# Fitting a minibinder to a zinc-binding domain

How do you cover exposed aromatic rings when lysines and other polar groups lie right beside them? Rings suit oily partners, while charges need water or a polar partner. That is the problem posed by this site on the reverse transcriptase zinc-binding domain from Macleaya cordata.

Target: MHDFPHKNIWNKDIPSKVSFVLWATALGSIPTQDVLRRKGFYMVNRCHLCMRSEETGDHLFLHCKFTSLIWSYFLIGFGENWVMPKTVVETLRAWNVIHGNDKERFVRKVIPSALWWVIWNKRNKRAFDGRASSEEKVIIELKAMIFYWGSLTNIFQDFHFEDLVVK

Starting binder, 71 residues with three helices: MSDDDDRPIETMEEVMLFMMRYFRGSDDANDDEEFEEFLERLLPRMSPEPFSEQRAELEERLEELRRRRAQ

Nothing here is measured; every structure and every effect on binding is predicted. Each mutant is made from, and compared with, the best binder so far, called the working design. Edits always refer to the binder.

## Along helix 1

Problem: Are T11Q, M12T and R68L together likely to hurt binding?

Solution: Yes, a large loss is predicted. Binder M12 lies against target W23 and L27, whereas the shorter threonine meets S29 instead. In helix 3, R68L gives up contact with target K12, while loop position 11 only grazes target K39 either way. Lost hydrophobic cover is a plausible cause, but no edit is isolated.

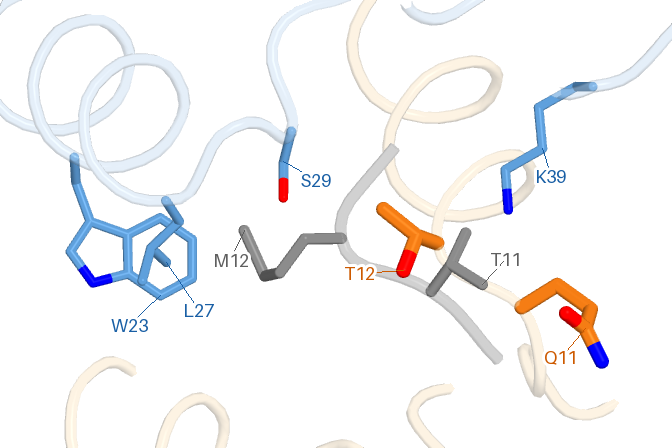
M12T and T11Q near target W23, L27, S29 and K39, with old side chains gray, new ones orange and target residues blue. Each close-up shows one of several predicted models, with close polar atoms joined by dashes; the text follows the consensus of the predictions, so the two can differ.

Problem: Would the binder do better or worse with E14R, M20L and L39V?

Solution: Far worse, by prediction. E14R removes a salt bridge to target K39. Binder M20 rests on target W120 and F128, but branched leucine only brushes P31, W120 and N124. In helix 2, L39V loses a faint contact with target F20. The edits may share the blame.

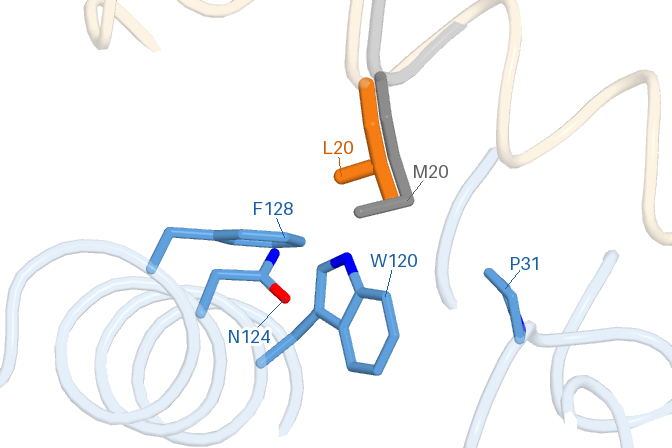
M20L with target P31, W120, N124 and F128.

Problem: Does E13F do anything to binding?

Solution: Not really; it is modelled as neutral. Glutamate touches target S29 and V35 and pairs with R38, whereas the ring lies against P31, V35, L36, K39 and F41. Its added packing may be offset by lost salt bridges, including that of neighbouring binder E14. The starting design stays.

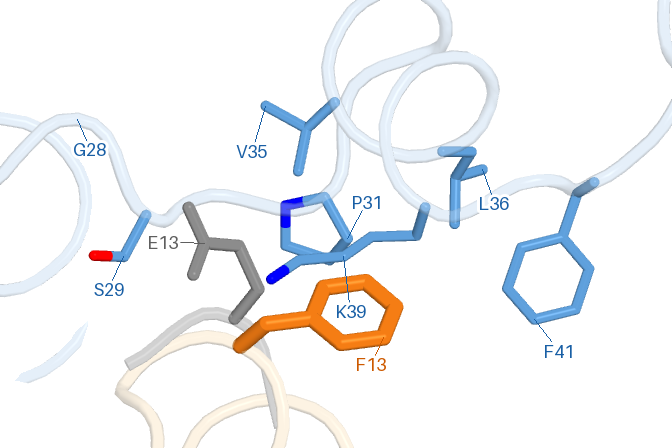
E13F with target P31, V35, L36, K39 and F41.

## Around the target's K17 and F20

Problem: Is F35D, in helix 2, likely to weaken the interaction?

Solution: Yes, severely, in the model. Phenylalanine covers target S16, K17 and F20. Aspartate hydrogen-bonds to the backbone of S16 and K17 and forms a salt bridge with K17, but leaves F20, as do binder V15 and M16. The polar bonds apparently cannot replace that packing.

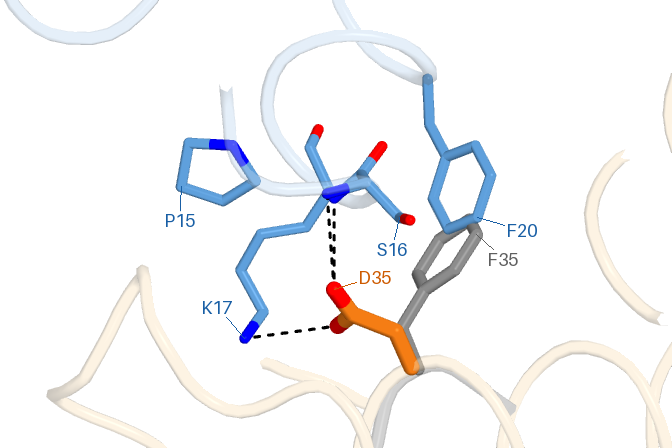
F35D with target S16, K17 and F20.

Problem: Is binding better or worse after F35Y?

Solution: Worse, the prediction says. Tyrosine keeps the contacts with target S16, K17 and F20, yet binder N30 loses its hydrogen bond to target W149, and binder D32 its bond to the S16 backbone. Perhaps even a hydroxyl fits poorly here, which would suggest a wholly nonpolar ring is preferred.

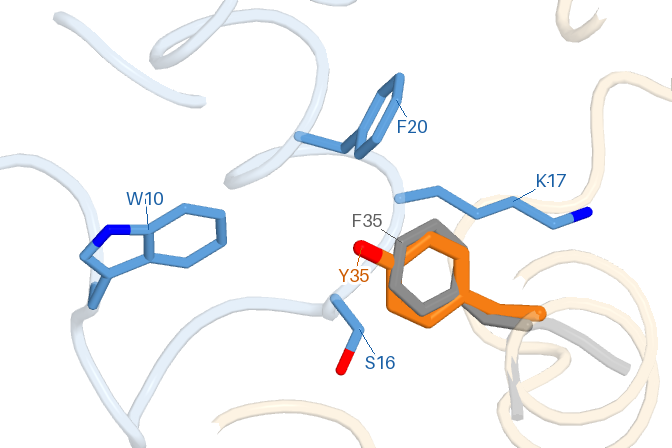
F35Y with target W10, S16, K17 and F20.

Problem: Does M16F, in helix 1, make any difference?

Solution: Yes, it weakens predicted binding. Methionine touches target F20, A24 and P31. The ring leaves F20 and adds V21, I30 and W120, while binder M19 and M20 lose target V21 and F128 respectively. A bulky, rigid side chain may crowd its neighbours.

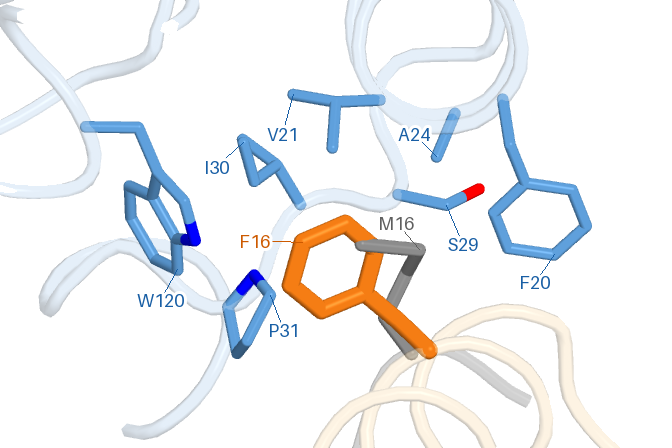
M16F with target F20, V21, A24, I30, P31 and W120.

Problem: Should we expect harm from A29G, E34D and Q54M?

Solution: Yes, computed binding suffers. In helix 3, methionine adds target L27 to glutamine's contact with W23. But glycine loses alanine's hold on target P15 and W117, and E34D ends a faint contact with K17. Binder D27 and D28 also lose their bonds to target K125 and K17. Glycine may loosen this loop, though its effect is not isolated.

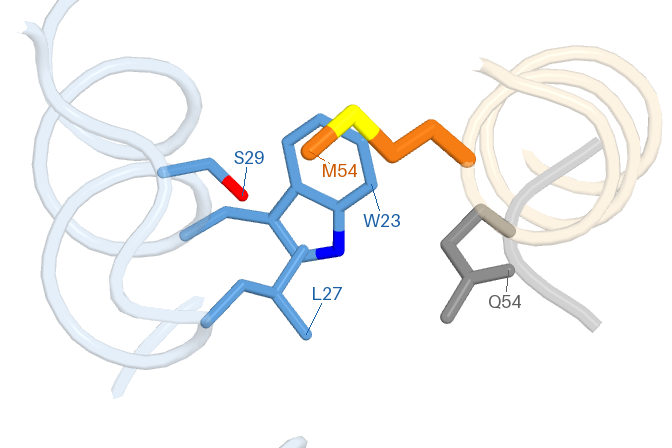
Q54M with target W23, L27 and S29.

Problem: Would the binder hold its target more tightly or less after M19F, in helix 1?

Solution: More tightly, by prediction. The ring touches the same target residues as methionine, K17, F20 and V21, and binder S26 gains a hydrogen bond to K17. A flat, rigid surface probably fits this patch more snugly. M19F enters the working design.

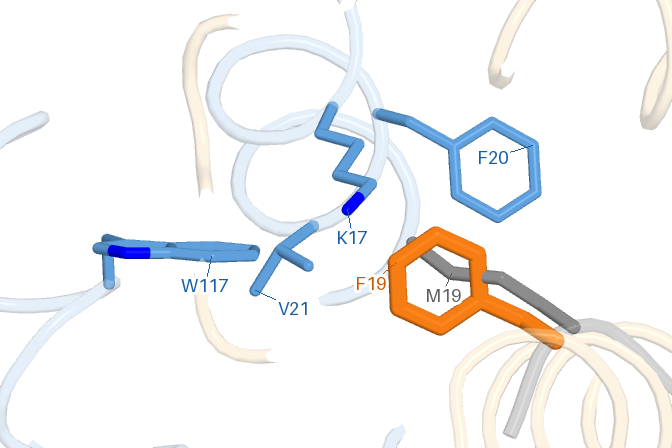
M19F with target K17, F20, V21 and W117.

## The loop and the hydrophobic flanks

Problem: Does A29P change binding at all?

Solution: Hardly, in the model. Proline keeps the loop on target P15 and W117 and adds V18 and M145. Elsewhere, binder V15 slips off target F20 and binder D32 loses a hydrogen bond to target S16, so gains and losses may cancel. The edit is not kept.

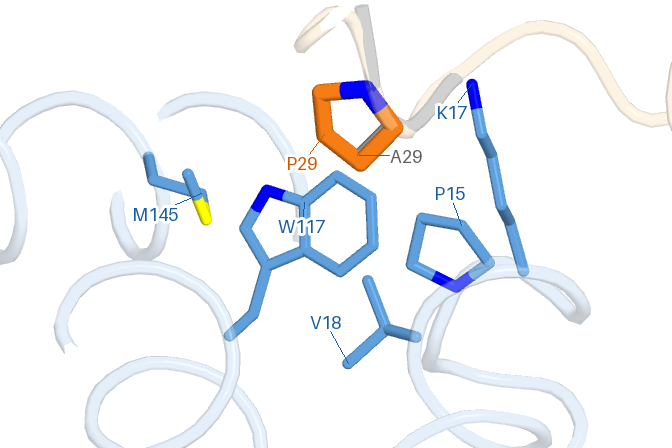
A29P with target P15, V18, W117 and M145.

Problem: Is A29V likely to hurt?

Solution: No, predicted binding stays about the same. Valine meets target P15 and W117 as alanine does, although binder N30 lets go of target Y148 and W149. The position seems to accept several small nonpolar residues. Alanine stays.

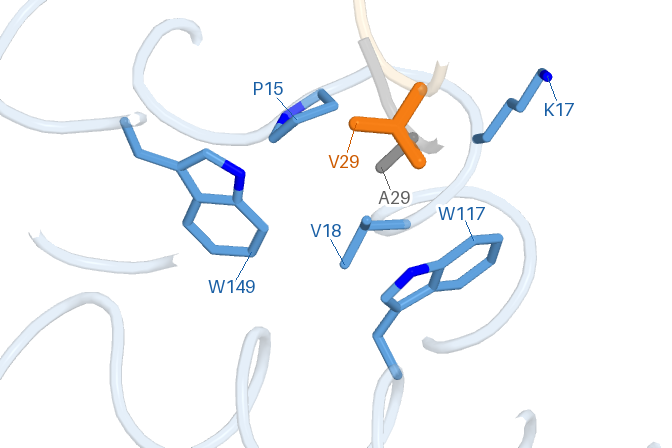
A29V with target P15, W117 and W149.

Problem: Would the binder fare better or worse with F38Y, in helix 2?

Solution: Neither; it is expected to be similar. Both rings rest on target F20. Binder S26 loses its bond to target K17, while binder D27 gains contact with target N121. There may be more room for a hydroxyl here than at binder position 35. Phenylalanine is retained.

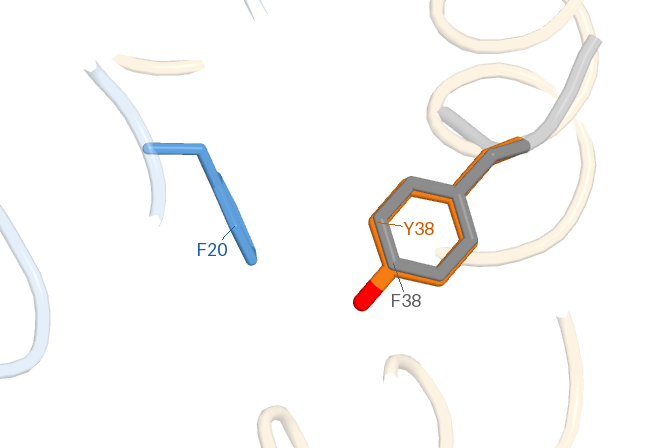
F38Y with target F20.

Problem: Does L17S, in helix 1, have any effect?

Solution: Not really, by prediction. In the working design, leucine touches target P31, L36 and K39, whereas serine makes no lasting contact. The contacts do not explain why this costs so little. The edit is set aside.

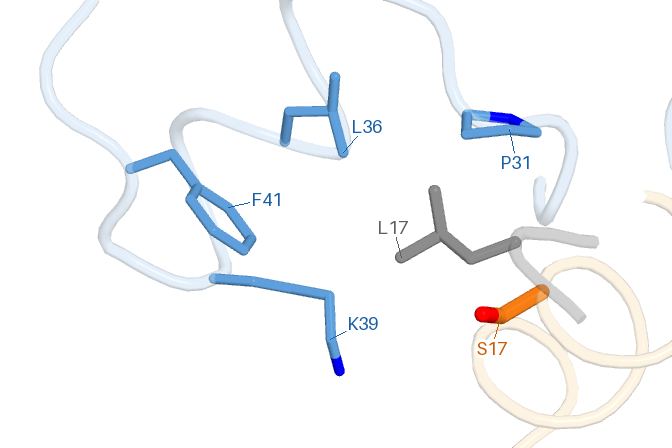
L17S with target P31, L36, K39 and F41.

## Helix 1 and the polar rim

Problem: Are M16V, A29P and D32E together likely to hurt?

Solution: No, they are predicted to help. At binder position 16, valine trades target F20, A24 and W120 for S29 and I30, keeping P31. Proline holds target P15 and W117 as alanine does. At the start of helix 2, the longer glutamate keeps aspartate's hydrogen bonds to target S16 and also packs against it. A29P alone is neutral and the others are not tried singly, so credit goes to the set. All three join the working design.

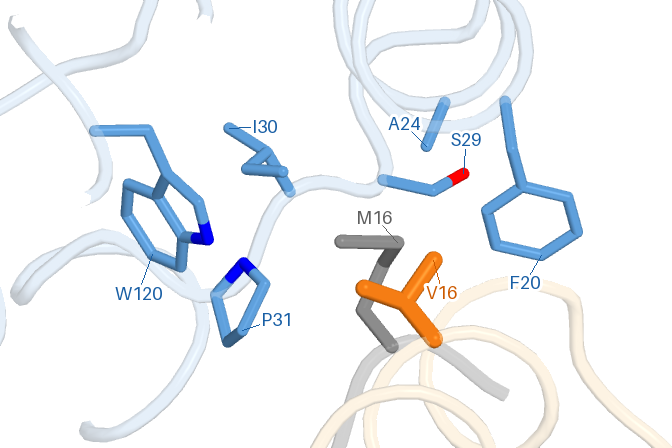
M16V with target F20, A24, S29, I30, P31 and W120.

Problem: Is binding better or worse after E13R?

Solution: Neither, as modelled. Glutamate now lies against target V35 and K39; arginine moves to D34 and brings its charge near the similarly positive R38. Since phenylalanine is also tolerated, this position probably has room to adjust. Glutamate stays.

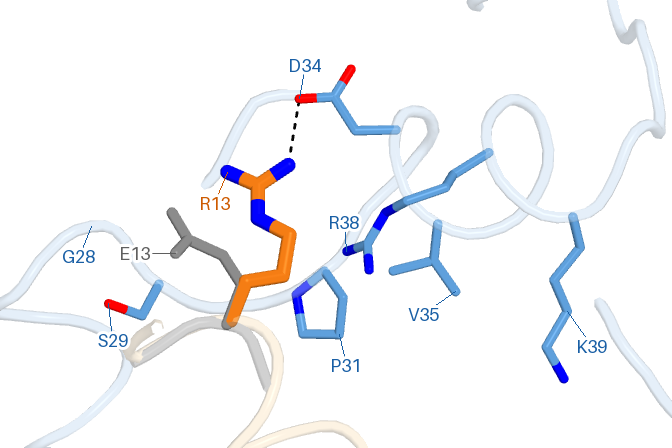
E13R with target D34, V35, R38 and K39.

Problem: Do E14D, V16M and R61Q do anything to binding?

Solution: Very little is predicted. Aspartate turns a glancing contact with target K39 into a salt bridge. Methionine regains target F20 and A24 but leaves I30, and in helix 3 glutamine rests on target W10 as arginine does. Valine at binder position 16 may therefore be dispensable, unless the other edits compensate. None is kept.

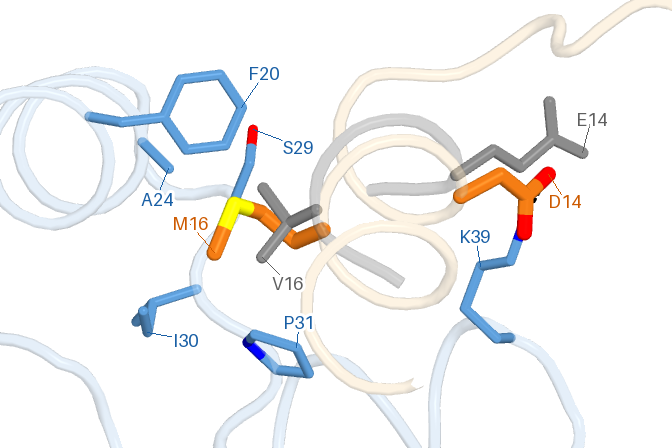
V16M and E14D with target F20, A24, S29, I30, P31 and K39.

Problem: Is D27R, in the loop, likely to damage the interaction?

Solution: No, computed binding is much the same. Aspartate's salt bridge to target K125 disappears, and arginine finds no stable partner. Water may compete for that bridge, leaving it worth little. The working design is unchanged.

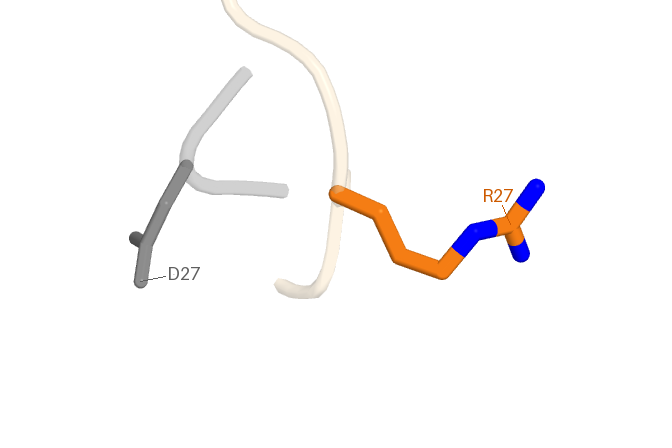
D27R, with the old binder laid onto the new pose and no target residue close enough to draw.

Problem: Would the design bind better or worse with V15R, in helix 1?

Solution: Much worse, according to the prediction. Valine sits against target F20, which arginine only skims. Binder V16 also loses target S29, and binder D27 its bridge to target K125. Some neutral mutants lose valine's F20 contact too, so the likelier cause is a long, charged side chain in a hydrophobic region. Valine stays.

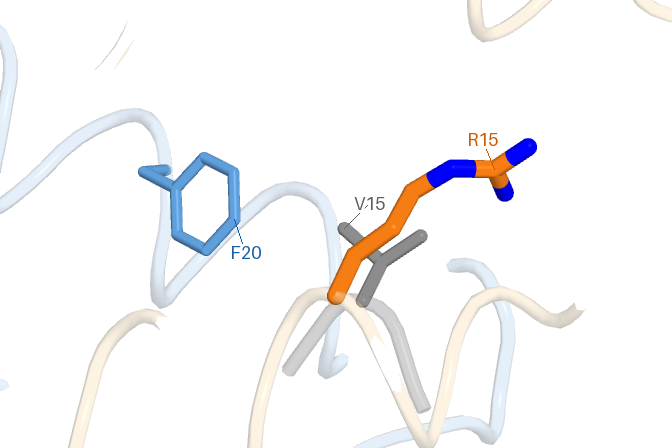
V15R with target F20.

## What the target wants

The best design carries M16V, M19F, A29P and D32E, and is predicted to bind better than the start, with a confidently modelled interface.

Final binder: MSDDDDRPIETMEEVVLFFMRYFRGSDDPNDEEEFEEFLERLLPRMSPEPFSEQRAELEERLEELRRRRAQ

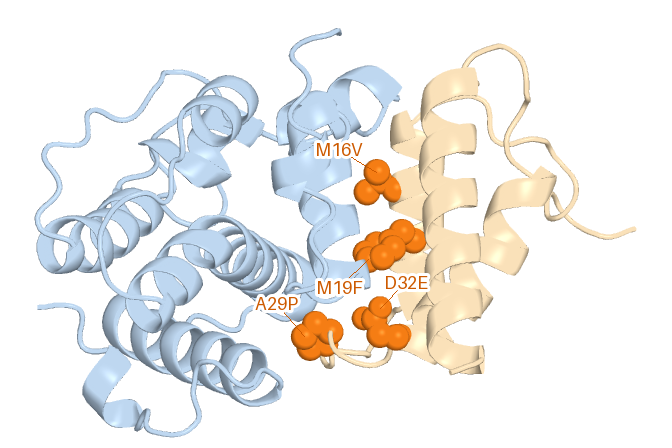
The final complex, with the target pale blue, the binder pale orange and side chains that differ from the start as orange spheres.

The predictions favor a nonpolar cluster around target F20: binder V15, phenylalanine at 19 and 35, and an aromatic ring at 38. Binder position 16 suits valine or methionine. On less direct evidence, they favor keeping binder M12 over target W23 and L27, and binder M20 on target W120.

At the edges, the favored design has a small nonpolar residue at binder position 29 against target P15 and W117, and an acid at 32 bonding to target S16. Binder E57 and L58 lie against target W10 and W23, though neither is varied. Binder positions 13, 17 and 27 appear tolerant.

The predictions argue against arginine at binder position 15, aspartate or tyrosine at 35, phenylalanine at 16 and possibly glycine at 29. Above all, they favor preserving the packing around target F20 over adding salt bridges.